Interviewer: The target is the bacterial ribonuclease VapC9: MNSPVRCVVDASVAIKLFIEQEGSEQAEVLFAKLSTGPDTELYVPELFYAECANVLWQYVRRANYPATDAKASLVRLKALALQRVAIPELVNEALDIAIAHNISAYDACYVELSERLKVPLVTADSKLIRALEGTNYQVLSLTTFPPLNSNG

The starting binder is an antibody Fv: VH: QVQLVQSGAEVKKPGASVKVSCKASGYTFTDYSINWVRQAPGQGLEWMGWIIPENGNTNYAQKVQGRVTMTADTSTSTAYMDLRSLRSDDTAVYYCARIRELYDDNGQPVTGVWGQGTTVTVSS VL: DIVMTQTPLSLSVTPGQPASISCKSSQSLLNLFGNTRLYWYLQKPGQPPQLLIYEVSKRASGVPDRFSGSGSGTDFTLKISRVEAEDVGIYYCMQGLGLTYTFGQGTKVEIK

Here is the predicted structure of the unmutated complex.
Amino acid sequence: MNSPVRCVVDASVAIKLFIEQEGSEQAEVLFAKLSTGPDTELYVPELFYAECANVLWQYVRRANYPATDAKASLVRLKALALQRVAIPELVNEALDIAIAHNISAYDACYVELSERLKVPLVTADSKLIRALEGTNYQVLSLTTFPPLNSNG
Amino acid sequence: QVQLVQSGAEVKKPGASVKVSCKASGYTFTDYSINWVRQAPGQGLEWMGWIIPENGNTNYAQKVQGRVTMTADTSTSTAYMDLRSLRSDDTAVYYCARIRELYDDNGQPVTGVWGQGTTVTVSS
Amino acid sequence: DIVMTQTPLSLSVTPGQPASISCKSSQSLLNLFGNTRLYWYLQKPGQPPQLLIYEVSKRASGVPDRFSGSGSGTDFTLKISRVEAEDVGIYYCMQGLGLTYTFGQGTKVEIK
């Protein structure tokens, strides 16, 4: 349960910390490792924050989610000790990945970051997982990461 | 339209096992976890564990750890709870549930839903 | 394990009058991300439980506004501003911190 984790996380995972969704408990356990394990490293490309803000905005518009809660969530998100990665060289590789696998360039940035750092990408986006099925990319569903329960 | 329909009542002797089924309909079974909660006669609710149907991952309450197995069959959209080494204090109504209200990927609320309950009686 | 303690365990209310139920947890239910994982359920006679309140104070879909929740940390309250006959049943608080759930003992609400 308290094993260190090194992975890339995306907006689909991080938003579950603040908007109660299926997988929120798994996201909470994963991100809590930042407090309990000094060897835990959660990586994001810097565009992650703009993506999270956009997701929160869509919940305000679509679900009548309170704007004050969305702002507080973003403040809390920014306070997390995430390893932010500037990726100027990643953009070319991300575009190649996006073209080859018909995924967005935004998603491809996460995939390239995972490849560059040699750590898995943990995502809750089933379309992204399906798009990369059969490839050598390490893309894991949030529900399987961490892979075992604590009593295991 | 979202439903969880459970198998019928069971009468068991101490030491036996029981397997309760929970068939889901009206939603994508693999998108949501299934929780099991029991209620002994005249008593409160006791959470037993959950299963993630997508991958079969489970988490069990300490009181039933080692005696319970939760499984899911995605081809029939059915979850199962198998409780072994039954004791008289396992006499209860057993519920399966999507226990919380959640938001889907489009920001729409997804209400919780509970099965009708399955009475398990353990008597000598 | 987090212990959830409800008071009172039984409550007899004149229709139209308010009711209040207390729930105390053995530790804070505030998680590292600013959410407080406290829920309220109603189990009407002969029915499975149904969610009333999530995250301390947010009403579930279809729940009338006479139900309200409040509190923080370890101390929480469910209030019914005007009790109606359909509100009869057993009320449970539940904690959802981490990957486990724990219910309180329940509070039976009856109409006088």

Where do they meet?

Designer: Mainly along an acidic stretch of the target: Glu20 and Glu22 in a loop, then Glu25 and Glu28 in a helix. All structures and binding outcomes here are a model's predictions, not assay measurements. Binder residues are labelled heavy or light, and numbering runs sequentially along each chain, following no antibody scheme.

Interviewer: The first round is heavy Q108Y, in CDR-H3. Does it reduce predicted affinity?

Designer: No, it raises it, and the replacement is kept. Glutamine only grazes target Arg62, whereas tyrosine rests against it, probably because a flat ring offers arginine more surface. Nearby contacts rearrange, and light Lys58 loses its salt bridge to target Asp69.

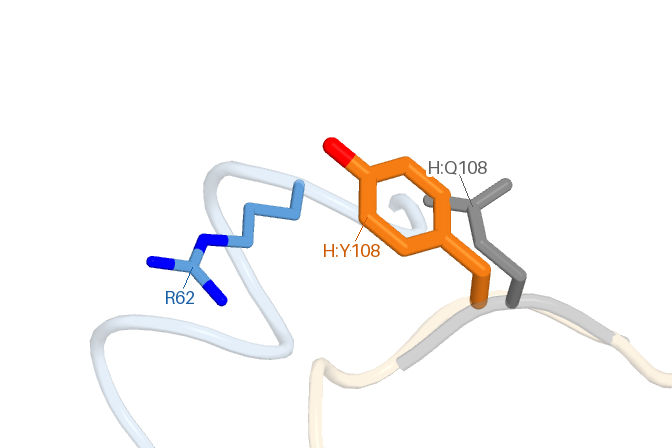
Heavy Q108Y beside target Arg62, with the old side chain gray, the new one orange and the target's residues blue. Here and below, any dashes link polar atoms that lie close in one sampled model; the text follows the consensus of the predictions, so the two can differ.

Interviewer: Is heavy R100I, in the same loop, a weaker or stronger partner?

Designer: Far weaker, the model predicts. Arginine lies against target Glu20 and forms salt bridges with it and Glu25. With isoleucine, no reliable binding pose emerges, plausibly because both carboxylates lose a countercharge.

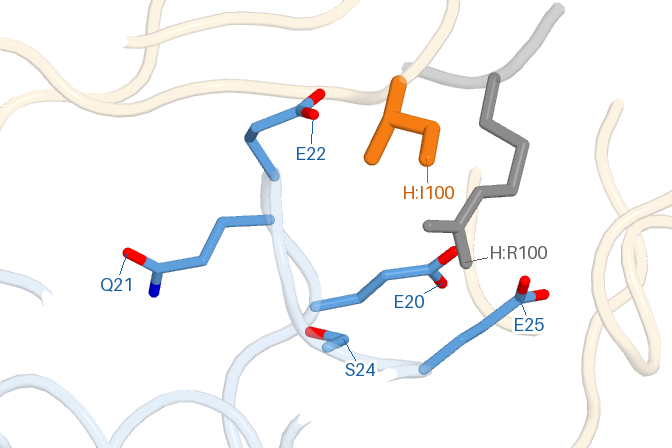
Heavy R100I with target Glu20, Gln21, Glu22, Ser24 and Glu25.

Interviewer: Should light Y39H, in CDR-L1, bind worse than the best design so far?

Designer: Yes, it is expected to bind much worse. Tyrosine touches target Glu20 and hydrogen bonds to it, while the variant cannot be placed with confidence. Histidine can also donate a hydrogen bond, but may be too short to reach.

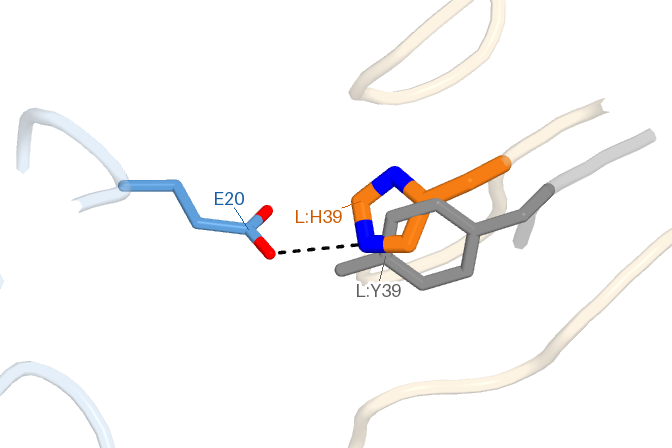
Light Y39H beside target Glu20.

Interviewer: Could light F33I, also in CDR-L1, boost binding?

Designer: No, predicted binding falls sharply. Phenylalanine nestles among target Leu17, Phe18, Glu28, Phe31 and Leu80, and its backbone hydrogen bonds to Arg76. The variant's pose is uncertain. Isoleucine is hydrophobic too, but probably cannot fill the space as a broad ring does.

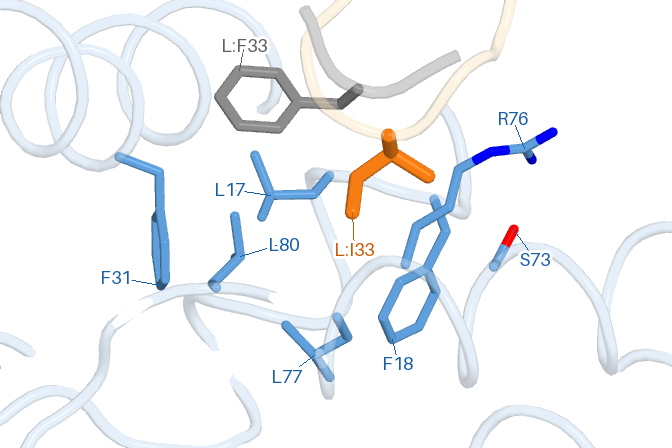
Light F33I among target Leu17, Phe18, Phe31, Arg76 and Leu80.

Interviewer: Does light G98K, in CDR-L3, reduce affinity?

Designer: Yes, predicted affinity drops. Glycine just brushes target Glu25, and lysine finds no stable contact despite the acidic surroundings. Some contacts appear elsewhere, but heavy Tyr103, Asp104 and Asp105 lose backbone hydrogen bonds to the target. That suggests the added bulk shifts the fit without earning a salt bridge of its own.

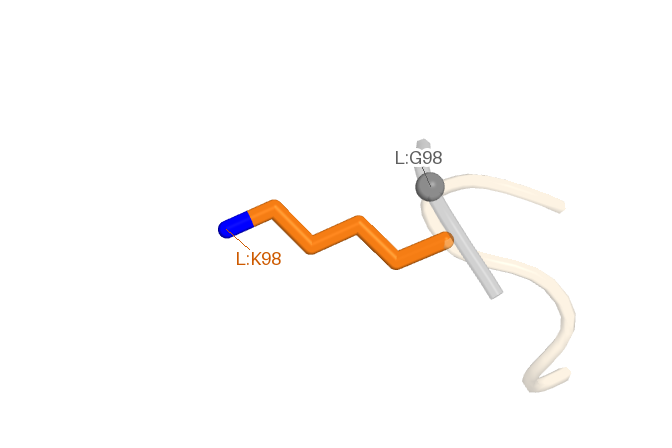
Light G98K, with no target residue near enough to be drawn.

Interviewer: Does light N31D, in CDR-L1, make a weaker or stronger partner?

Designer: A much weaker one, by prediction. Asparagine hydrogen bonds to target Glu28, and with aspartate the model finds no convincing arrangement. The shapes are similar, but a hydrogen bond donor becomes a negative charge, which likely repels the glutamate.

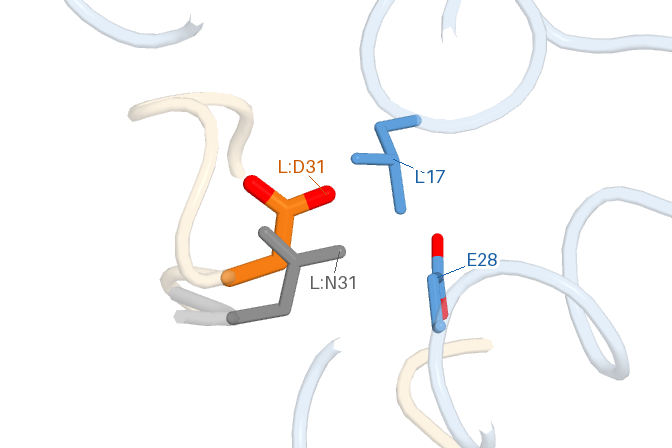
Light N31D laid onto the earlier design's pose, with target Leu17 and Glu28.

Interviewer: Would you expect heavy R100Y to bind worse than the best design so far?

Designer: Yes, far worse in the model. Arginine's salt bridges to target Glu20 and Glu25 are again impossible, and no dependable pose results. Tyrosine offers bulk and a hydroxyl, so the missing ingredient seems to be positive charge.

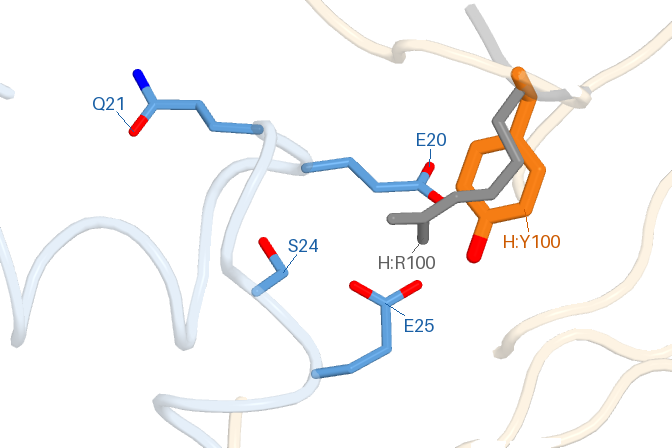
Heavy R100Y laid onto the earlier design's pose, with target Glu20, Gln21, Ser24 and Glu25.

Interviewer: Might light L32M, in CDR-L1, strengthen binding?

Designer: No, computed binding weakens greatly. Both side chains sit against target Ala32. Elsewhere, light Phe33 loses touch with target Phe18 and heavy Asp105 loses its hydrogen bond to target Tyr59, while other contacts form. These exchanges do not explain so large a drop.

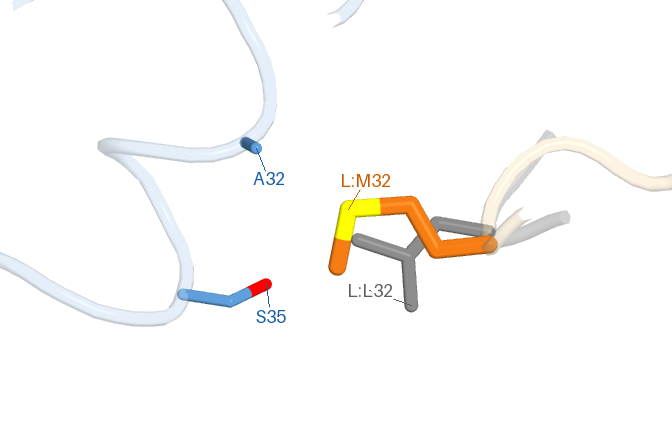
Light L32M beside target Ala32 and Ser35.

Interviewer: Does heavy I52T, in CDR-H2, lower affinity?

Designer: No, predicted affinity rises, and it joins heavy Q108Y in the best design so far. Threonine keeps isoleucine's contact with target Thr143. Heavy Glu54 gains a hydrogen bond to target Ser141, and light Leu99 reaches target Leu148. A smaller, more polar side chain with the same branching may suit this hydrogen-bonded patch better.

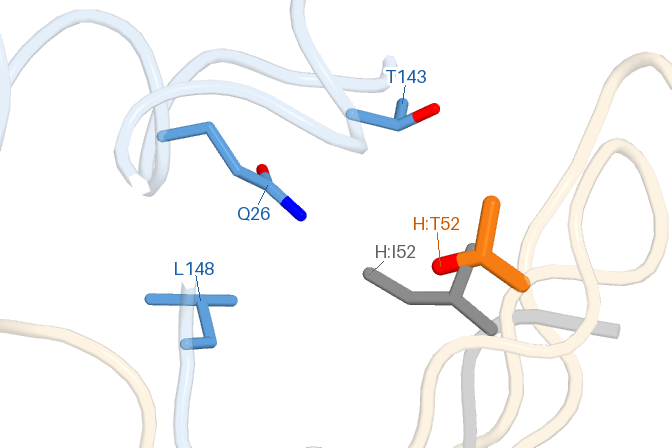
Heavy I52T with target Gln26, Thr143 and Leu148.

Interviewer: Is heavy E101A, in CDR-H3, a stronger or weaker partner?

Designer: Apparently neither: the prediction is about level, so it is not kept. Glutamate hardly meets target Glu20, while alanine settles against target Gln21 and Glu22. Heavy Leu102 loses those same contacts, and among other shifts heavy Asp105 gains a salt bridge to target Lys16. Gains and losses may simply cancel.

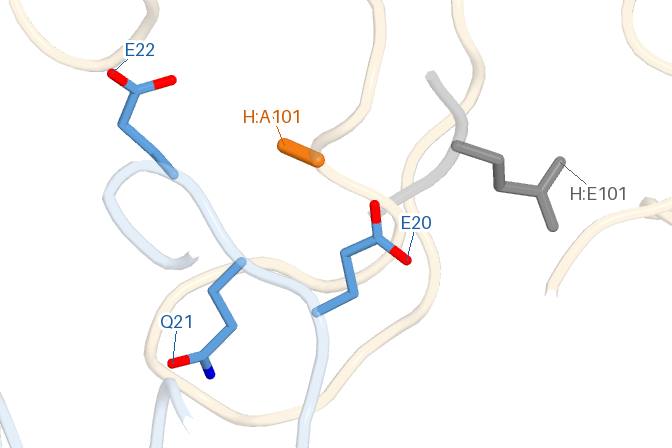
Heavy E101A, the old binder laid onto the new pose, with target Glu20, Gln21 and Glu22.

Interviewer: Should heavy T52N bind worse than the best design so far?

Designer: Yes, it is predicted to bind worse. Threonine presses against target Thr143, but asparagine only skims it. Heavy Glu54 loses its bond to target Ser141, and light Leu99 its contact with target Val29. Threonine's shape therefore seems to matter, beyond its polarity.

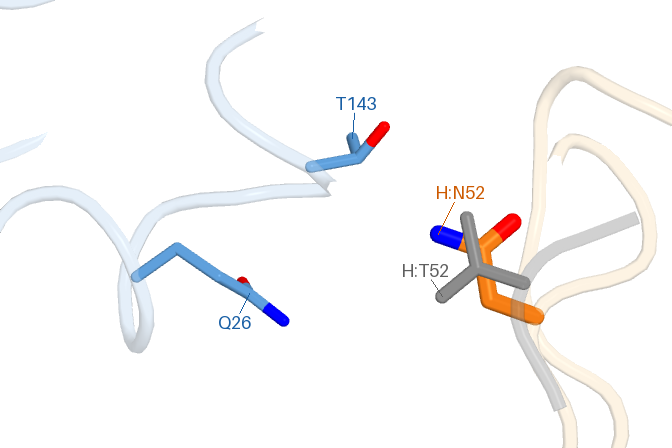
Heavy T52N beside target Gln26 and Thr143.

Interviewer: Could light F33L improve binding?

Designer: No, modelled binding is much weaker. Leucine still reaches target Leu17, Phe18 and Arg76, but gives up the ring's contacts with Glu28, Phe31 and Leu80. Heavy Tyr108 also loses its hold on target Arg62. As with isoleucine, a smaller aliphatic group appears unable to span this patch.

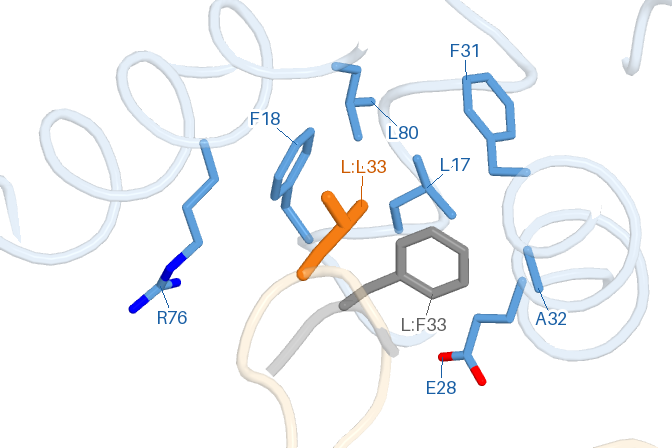
Light F33L among target Leu17, Phe18, Glu28, Phe31, Arg76 and Leu80.

Interviewer: Does heavy Y103E, in CDR-H3, reduce affinity?

Designer: Yes, the predicted loss is large. Tyrosine leans on target Ile19 and Tyr65, and its backbone pairs with that of target Glu20. The variant has no trustworthy pose. Glutamate probably both sacrifices the packing and brings negative charge too near the acidic loop.

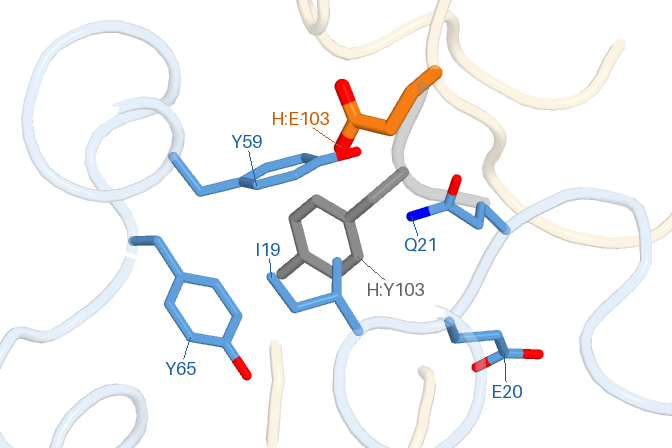
Heavy Y103E with target Ile19, Glu20, Gln21, Tyr59 and Tyr65.

Interviewer: Is heavy R100K a weaker or stronger partner?

Designer: Stronger, according to the model, and it is carried forward. Lysine preserves the packing against target Glu20 and the salt bridges to Glu20 and Glu25, supporting the idea that this position needs positive charge. The contacts do not show why it beats arginine: the only other change is that light Leu99 leaves target Leu148.

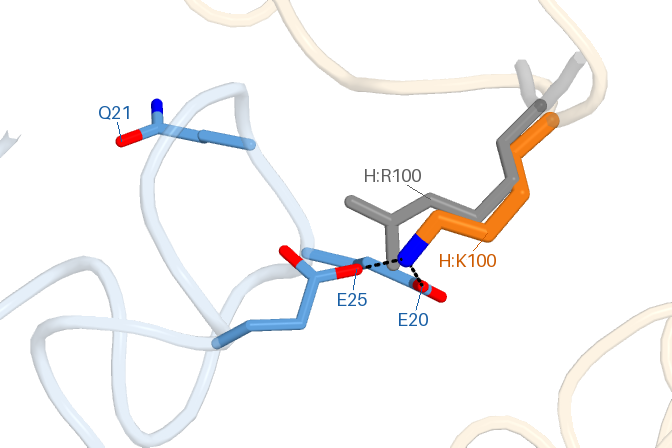
Heavy R100K with target Glu20, Gln21 and Glu25.

Interviewer: And should heavy L102Y, in CDR-H3, bind worse than the best design so far?

Designer: Yes, the prediction is far worse. Tyrosine keeps leucine's contacts with target Glu20, Gln21 and Glu22 and even adds a hydrogen bond to Glu25, so the contacts leave the loss unexplained. An extra hydrogen bond is no guarantee of improvement.

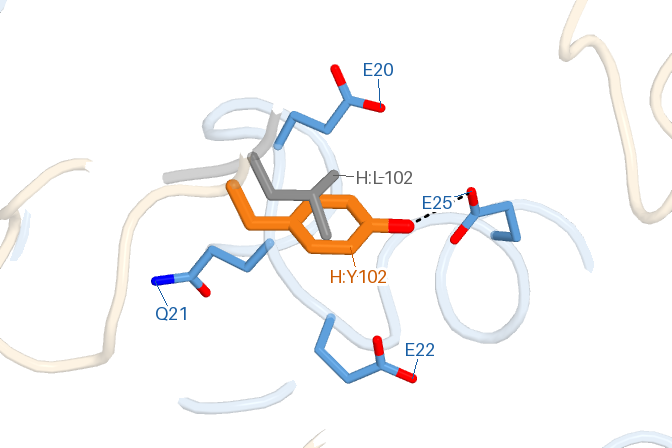
Heavy L102Y with target Glu20, Gln21, Glu22 and Glu25.

Interviewer: Which design is best overall?

Designer: The one with heavy I52T/R100K/Q108Y. It is predicted to bind far better than the start, with a confidently modelled interface: VH: QVQLVQSGAEVKKPGASVKVSCKASGYTFTDYSINWVRQAPGQGLEWMGWITPENGNTNYAQKVQGRVTMTADTSTSTAYMDLRSLRSDDTAVYYCARIKELYDDNGYPVTGVWGQGTTVTVSS VL: DIVMTQTPLSLSVTPGQPASISCKSSQSLLNLFGNTRLYWYLQKPGQPPQLLIYEVSKRASGVPDRFSGSGSGTDFTLKISRVEAEDVGIYYCMQGLGLTYTFGQGTKVEIK

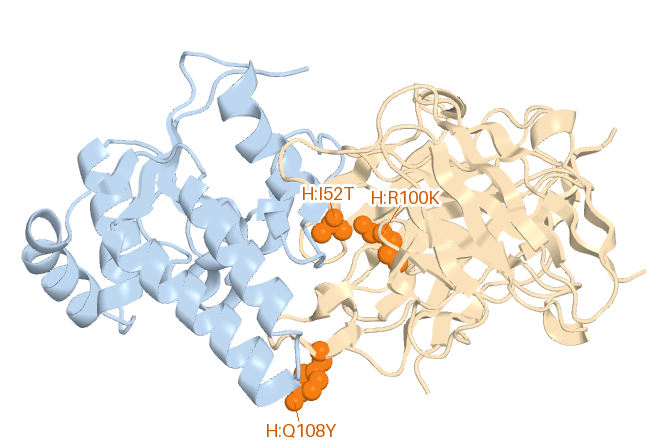
The final complex, target pale blue and binder pale orange, with the side chains changed by heavy I52T/R100K/Q108Y as orange spheres.

Interviewer: What does this target want from a binder?

Designer: The predictions favor well-placed positive charges and hydrogen bond donors around its glutamates. Heavy position 100 needs a cation for target Glu20 and Glu25, with lysine the best of those tried. Light Tyr39 bonds to target Glu20, and light Asn31 to target Glu28. Light Arg37 and heavy Ser33 also engage the acidic stretch, though neither is varied here.

Around that polar core, they favor aromatic rings: light Phe33 on the target's hydrophobic patch, heavy Tyr103 against target Ile19 and Tyr65, and heavy Tyr108 by target Arg62 and Ala63. A compact threonine suits heavy position 52, and leucine is preferred at light 32 and heavy 102.

They argue against putting acids at light 31 or heavy 103, neutralizing heavy 100, shrinking the rings at light 33 or 39, and adding a lysine that finds no partner, as at light 98.